# Nanobody design against Heliomicrobium phosphoribosylformylglycinamidine synthase

The starting design was a 113-residue nanobody set against a largely helix-and-loop surface of phosphoribosylformylglycinamidine synthase from Heliomicrobium, whose sequence here may be one domain of the enzyme. All structures were computed, so every effect on binding is a prediction rather than a measurement.

Target: MVKAKVIITVKTGFRDPQREALEQRLRKGGEGSNPRAASSPLFTRNGSGLPAAPAIPVVPAGLRTGRYVEFLVDTDDMEAARRQAEEFCRQRLLNEVLEAFTCEIEPLSN

Starting nanobody: QVQLQESGGGLVQPGGSLRLSCAASGTTLSLNVVGWYRQAPGKERELVASINALDHILYAESVEGRFTISRDNVKNTLYLQMNSLKPEDTAMYYCRDNATGSWGQGTQVTVSS

Computed backbone of the complex, before any changes:
């Protein structure tokens, strides 16, 4: 048996409601903390007894979210295991119209 | 043999509501990625809403907040509740079971005054 490790994300260029909801929450929290000061070196007070300025903006560029799924595949053939794992994902776990995935096959160490 | 039968389409005014149904046999919808697609005249078929075996739901941006996909596992039936309908929602609506690659025959939705 081998382990399939799968990461599922919304395709680049498509709307990602989970990412958007997180971004909105981070902006609202950042607004209460003065987002201009948090996102600009001119407004940071880190290193001088001021509140720590994030090295990353309140909403970082390139933010993405996704799902992780892992499961065992009953075969010793790594190529067949990949095909079986990918088909399982397409049939049951994700819709490739809007989602992309990566699948890594890992031998069991025990 | 897999069979998918859509129903519930019709003619409605803008702002109206419809509920589409897709009754399935020969497949278990609760175990699969299943969804609603639509095709307007002269356009390609597009995904409207999708639900997977983990109850993860995805919507096309154009329908989010207005449409709700759901599933009745006892009846093995997929639903699409369509609210606040707009003329641009006019299309033939299809259900699909991605595990089997099967499509229904479609049900027409027409939104016009």

Numbering is sequential along each chain. In CDR1, binder Leu31 and Asn32 hydrogen-bonded to target Arg92, while Val33 lay along target residues 91 to 95, where a helix runs into a loop. In CDR2, Ser50, Asn52 and Ala53 hydrogen-bonded to that stretch; Leu54 met target Leu93, His56 target Arg67, and Leu58 target Leu98 and Glu99. CDR3's Ala99 touched target Gln91. From the framework, Tyr37 hydrogen-bonded to target Asn95, Leu47 covered target Val97 and Leu98, and Glu61 and Glu64 reached target Arg15.

Each round mutated the nanobody's best version so far, the incumbent, and was compared with it.

## Round 1

Changing valine 33 to asparagine and asparagine 52 to serine improved predicted binding. Asn33 kept valine's backbone hydrogen bond with target Gln91 and added bonds to the backbone of target Arg92 and Leu94. Ser52 still touched target Leu93 but lost the bond to its backbone. Binder Ser50 also lost its bond to target Asn95, while binder Asn98 reached target Gln91. Exposed backbone at a helix end plausibly suits a polar partner, though neither mutation was tested alone. Both were carried forward.

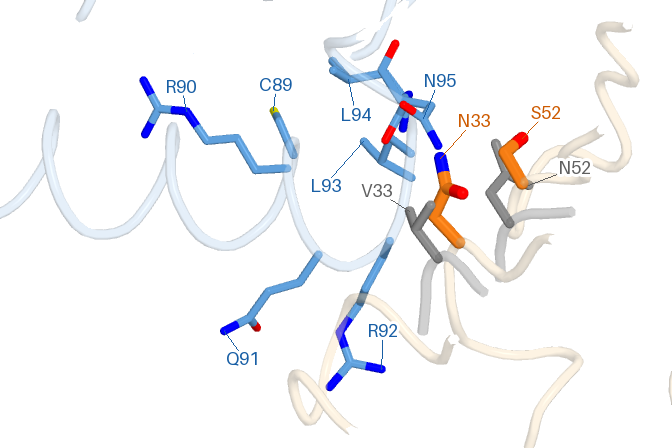
Valine 33 to asparagine and asparagine 52 to serine beside target Gln91 to Asn95, with old side chains gray, new ones orange and target residues blue. Here and below, any dashes link polar atoms that lie close in one sampled model; the discussion ignores those that don't recur across predictions.

## Round 2

Leucine 54 to tyrosine, with alanine 99 to phenylalanine, greatly reduced predicted binding. The old residues had rested against target Leu93 and Gln91, respectively; the variant could not be placed reliably. Either ring may have crowded the helix end.

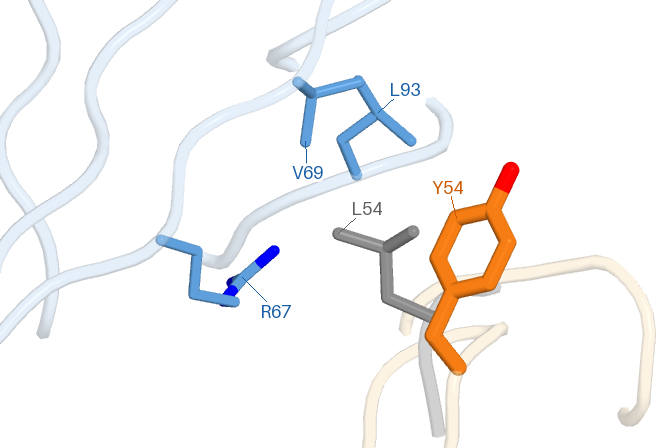
Leucine 54 to tyrosine near target Arg67, Val69 and Leu93.

## Round 3

Serine 52 to valine produced a far poorer predicted binder. Serine had sat against target Leu93, and valine left no dependable binding geometry. A hydrophobic neighbor was evidently not enough to favor valine, which lacks a polar group and branches next to the backbone.

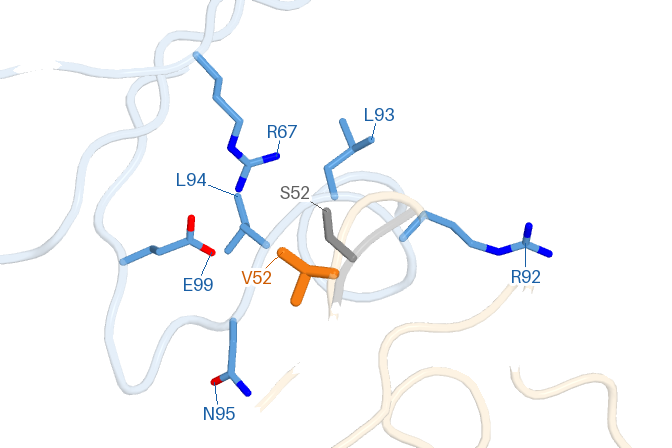
Serine 52 to valine near target Arg67, Arg92 to Asn95 and Glu99.

## Round 4

With leucine 58 to tyrosine, the nanobody was predicted to bind much more weakly. Leucine had lain across target Leu98 and Glu99, whereas the variant's position was uncertain. A long, rigid ring may fit this patch less well than an aliphatic chain.

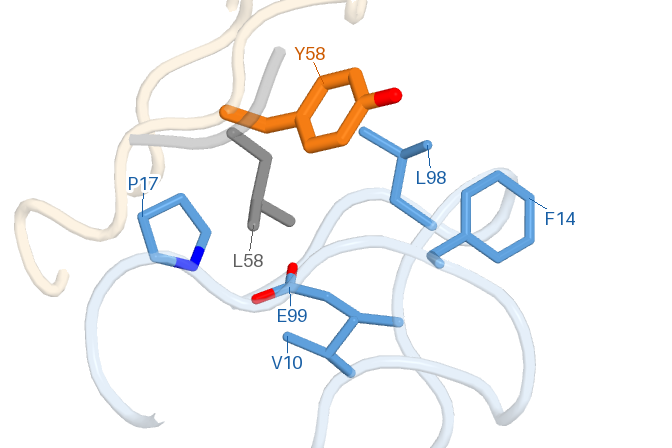
Leucine 58 to tyrosine near target Val10, Phe14, Pro17, Leu98 and Glu99.

## Round 5

Serine 52 to threonine was predicted to diminish binding sharply, and no trustworthy arrangement replaced the one holding serine against target Leu93. Threonine keeps the hydroxyl but branches like valine. Since the larger asparagine had been accommodated in the starting design, branching is a likelier problem than size alone.

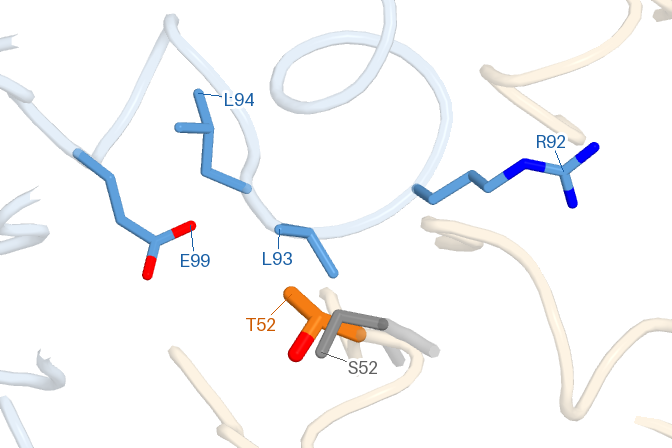
Serine 52 to threonine near target Arg92, Leu93, Leu94 and Glu99.

## Round 6

The pairing of leucine 31 to tyrosine and leucine 54 to proline was far inferior by the predicted score. Leu31's backbone had hydrogen-bonded to target Arg92, and Leu54 had touched target Leu93. The new complex was too uncertain to read. Proline could have distorted CDR2, but tyrosine may also have contributed.

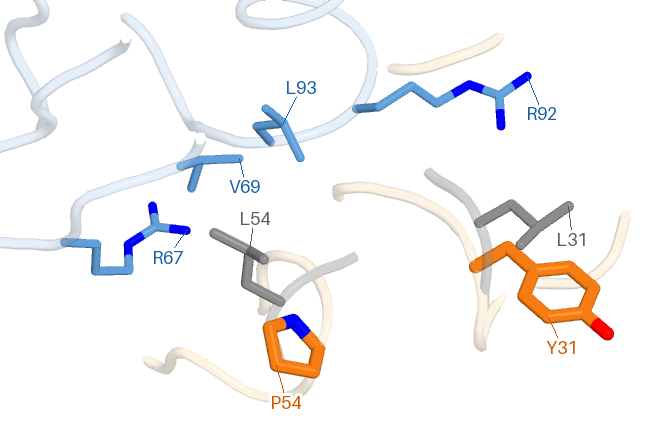
Leucine 31 to tyrosine and leucine 54 to proline near target Arg67, Val69, Arg92 and Leu93.

## Round 7

Asparagine 98 to histidine reduced predicted binding. This CDR3 asparagine had leaned against target Gln91, and the histidine variant had no reliable placement. Its ring may be awkward so near the helix end.

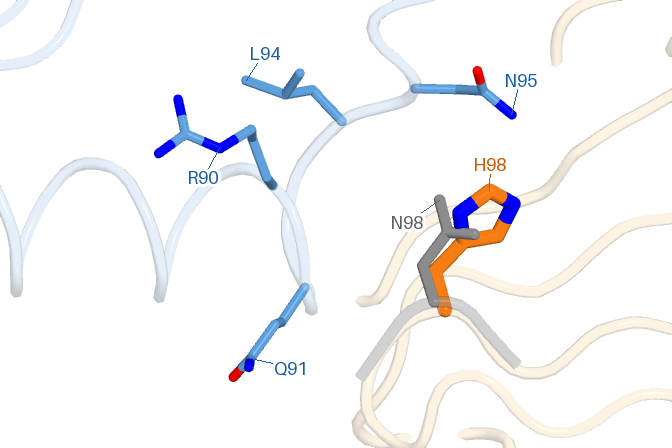
Asparagine 98 to histidine near target Arg90, Gln91, Leu94 and Asn95.

## Round 8

Combining serine 52 to threonine with alanine 53 to phenylalanine gave a much poorer predicted binder. Ser52 had touched target Leu93, while Ala53 had nestled against target Arg92 with a backbone-to-backbone hydrogen bond. No convincing complex emerged. Threonine alone had already been very costly, so this says little about phenylalanine.

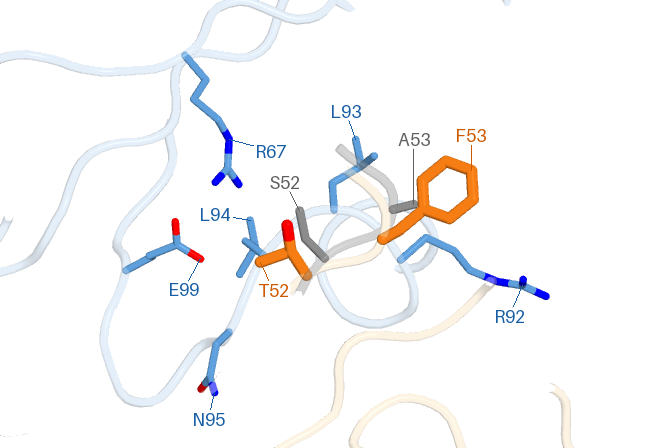
Serine 52 to threonine and alanine 53 to phenylalanine near target Arg67, Arg92 to Asn95 and Glu99.

## Round 9

Predicted binding was greatly reduced by asparagine 33 to leucine together with serine 52 to lysine. The variant's placement was unresolved. Leucine's side chain cannot hydrogen-bond to the target backbone around Leu94, and lysine brings a long, charged chain to the spot beside target Leu93. Either could be responsible.

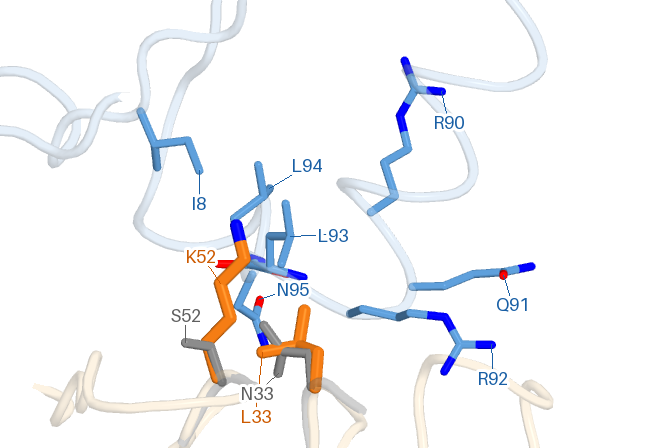
Asparagine 33 to leucine and serine 52 to lysine, laid onto the earlier design's pose near target Ile8 and Arg90 to Asn95.

## Round 10

A variant carrying leucine 54 to tryptophan and alanine 99 to tyrosine was predicted to bind far more weakly. The former contacts with target Leu93 and Gln91 gave way to an uncertain complex. As in round 2, two rings arrived together, leaving their effects inseparable.

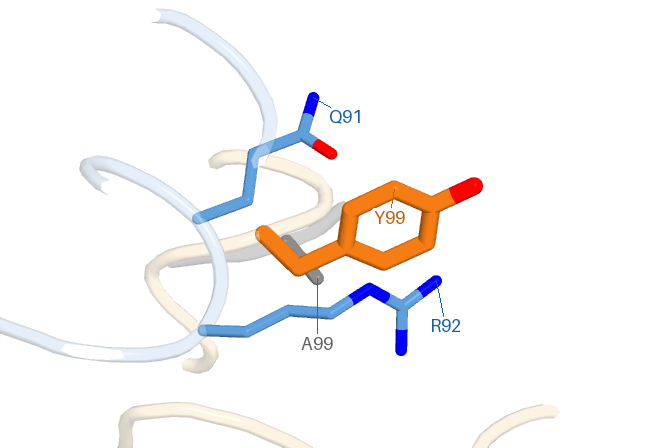
Alanine 99 to tyrosine, laid onto the earlier design's pose near target Gln91 and Arg92.

## Round 11

Asparagine 33 to phenylalanine was predicted to diminish binding. Asn33 had hydrogen-bonded along the backbone of target Gln91, Arg92 and Leu94; the variant found no dependable seat. Nonpolar valine had been accommodated here, so the ring's bulk probably mattered beyond the loss of polarity.

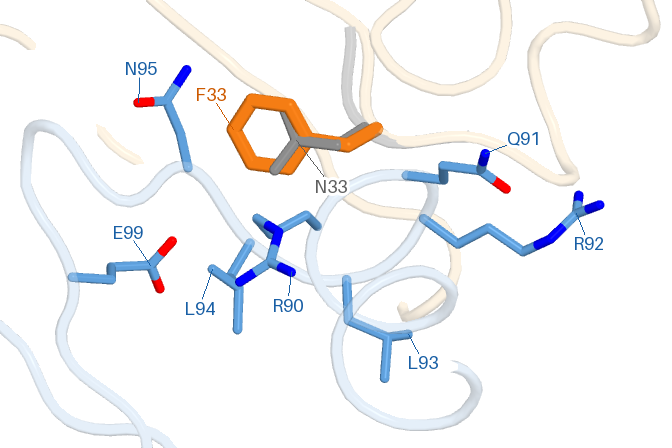
Asparagine 33 to phenylalanine near target Arg90 to Asn95 and Glu99.

## Round 12

Serine 50 to threonine made a better predicted binder. Both residues rested against target Asn95, and binder Leu58 now also reached target Val10. The added methyl may have tightened the fit while preserving a hydroxyl, although the contacts only partly explain the gain. Thr50 joined the incumbent.

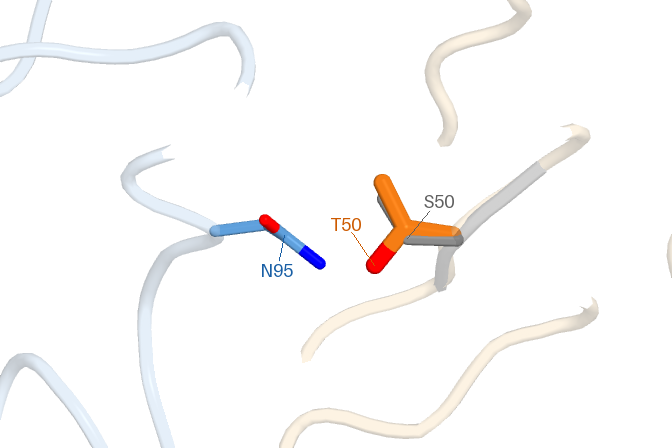
Serine 50 to threonine beside target Asn95.

## Round 13

Alanine 99 to tyrosine greatly reduced predicted binding. Alanine had fitted against target Gln91, while tyrosine left the nanobody's position in doubt. This single mutation suggests that there is little room here, and that position 99 could account for the losses in rounds 2 and 10.

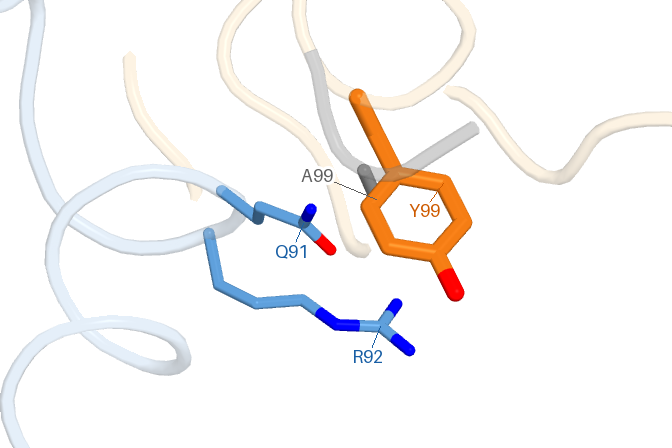
Alanine 99 to tyrosine near target Gln91 and Arg92.

## Round 14

With asparagine 33 to threonine and glycine 101 to lysine, the design was predicted to bind more tightly. Thr33 kept the backbone bond with target Gln91 and hydrogen-bonded to the backbone of target Arg92, Leu93 and Leu94, with Leu93 a new partner. Binder Thr50 gained a bond to target Asn95, while binder His56 lost one to target Arg67. In CDR3, Lys101 only grazed target Glu87, where glycine had made no steady contact.

Threonine combines valine's compact shape with a hydroxyl, which plausibly suits the helix end, but its contribution was not isolated. Both mutations were kept.

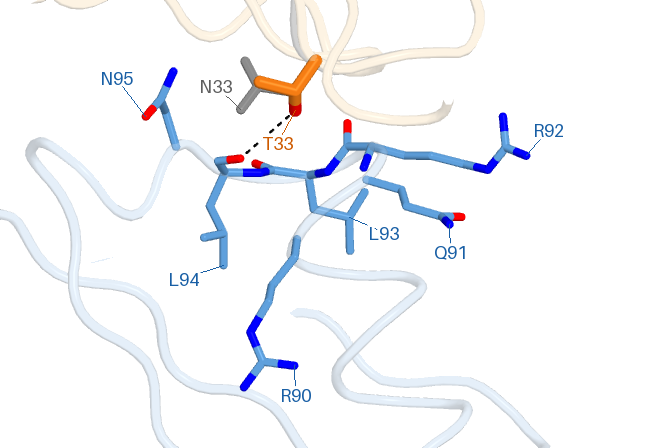
Asparagine 33 to threonine beside target Arg90 to Asn95.

## Round 15

Leucine 54 to glutamate and lysine 101 to arginine left predicted binding essentially unchanged. Glu54 retained the contact with target Leu93 and added a salt bridge to target Arg67, while Arg101 lost lysine's faint touch on target Glu87. The cost of desolvating the charges may have offset the new bridge, or the mutations may have cancelled. The incumbent stayed.

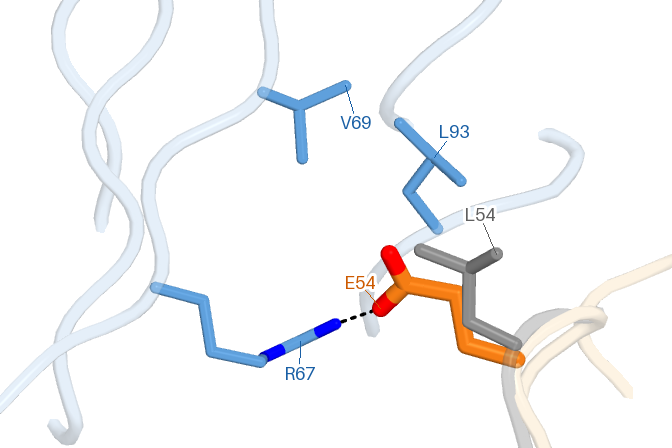
Leucine 54 to glutamate near target Arg67, Val69 and Leu93.

## Round 16

Leucine 58 to arginine, alongside alanine 99 to glycine, yielded a far poorer predicted binder. Arg58 formed a salt bridge with target Glu99 and touched target Asn95, but gave up target Val10 and Leu98 and approached the like-charged target Arg67. Gly99 scarcely reached target Gln91.

Binder His56 regained its bond to target Arg67, but Tyr37 lost its bond to target Asn95, and Thr33 its close fit against target Leu94 and Asn95. Repulsion and a looser center probably outweighed the bridge, with neither mutation singled out.

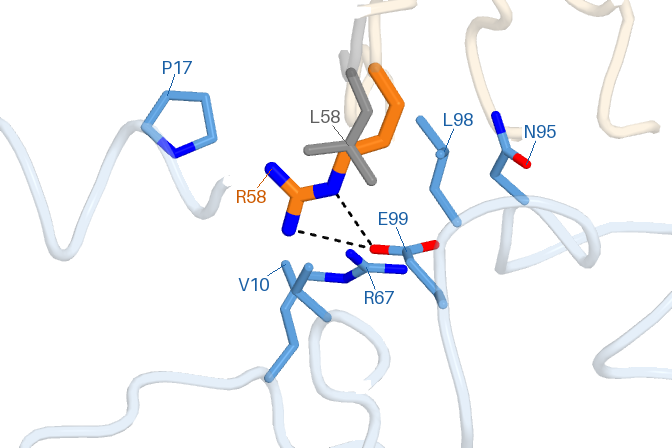
Leucine 58 to arginine near target Val10, Pro17, Arg67, Asn95, Leu98 and Glu99.

## Round 17

Making leucine 54 to isoleucine and asparagine 98 to leucine was predicted to diminish binding severely. Leu54 had met target Leu93, while Asn98 had only brushed target Arg90, Gln91, Leu94 and Asn95. The variant could not be positioned with confidence, and those modest contacts do not explain so large a loss.

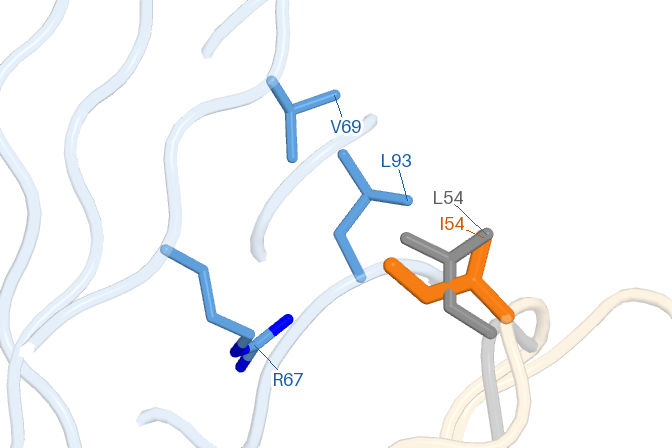
Leucine 54 to isoleucine near target Arg67, Val69 and Leu93.

## Round 18

After serine 52 to glycine and alanine 99 to glutamate, predicted binding was much reduced. The old side chains had touched target Leu93 and Gln91, and the new arrangement was unreliable. Glycine may have loosened CDR2, or glutamate may have been too large for alanine's place.

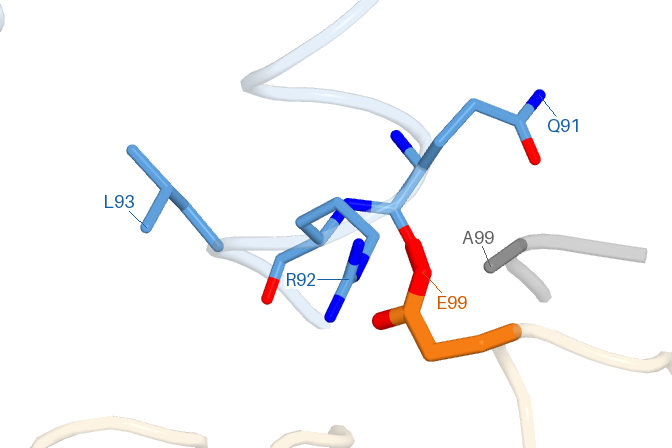
Alanine 99 to glutamate near target Gln91, Arg92 and Leu93.

## Round 19

Leucine 54 to valine with leucine 58 to phenylalanine was predicted to bind far more weakly. The leucines had covered target Leu93 and the patch of target Val10, Leu98 and Glu99, respectively; the variant had no credible placement. This echoed the ring at position 58 in round 4, though valine may share responsibility.

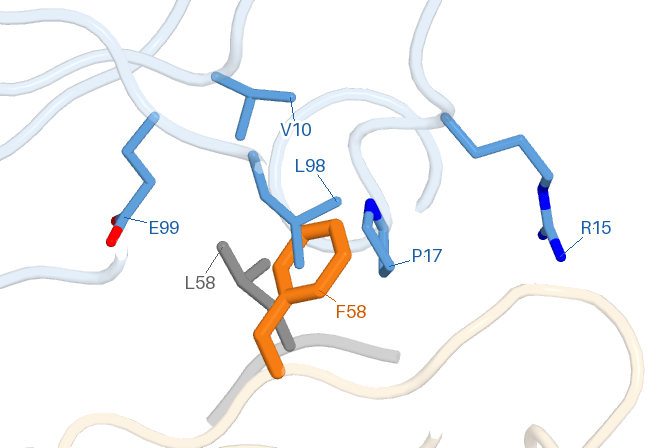
Leucine 58 to phenylalanine near target Val10, Arg15, Pro17, Leu98 and Glu99.

## The resulting design

The best design was the round 14 incumbent, carrying Thr33, Thr50, Ser52 and Lys101. It was a far better predicted binder than the start, with a confidently modeled interface.

Final nanobody: QVQLQESGGGLVQPGGSLRLSCAASGTTLSLNTVGWYRQAPGKERELVATISALDHILYAESVEGRFTISRDNVKNTLYLQMNSLKPEDTAMYYCRDNATKSWGQGTQVTVSS

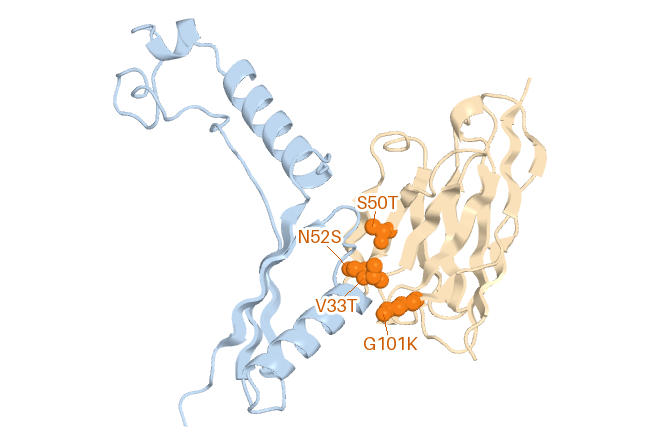
The whole final complex, with the target pale blue, the binder pale orange and side chains that differ from the start as orange spheres.

## What this target wants

The predictions favor compact, hydrogen-bonding residues around target Gln91 to Asn95. Binder Thr33 engaged the backbone there, Thr50 and Tyr37 bonded to target Asn95, and Leu31, Asn32 and Ala53 held target Arg92. Beside target Leu93, they favor serine at binder position 52, and against target Gln91, alanine at binder position 99.

Next to this polar center they favor aliphatic cover, with binder Leu47 and Leu58 over target Val97, Leu98 and Val10. Binder position 54 accommodated leucine or glutamate; its other substitutions came only in pairs and remain hard to judge. Lys101 showed no clear role of its own.

The predictions argue against valine or threonine at binder position 52, and against the rings tried singly at 33, 58, 98 and 99. Neither variant with a new salt bridge improved predicted binding, so the models favor preserving the close fit at the helix end over adding charge pairs around it.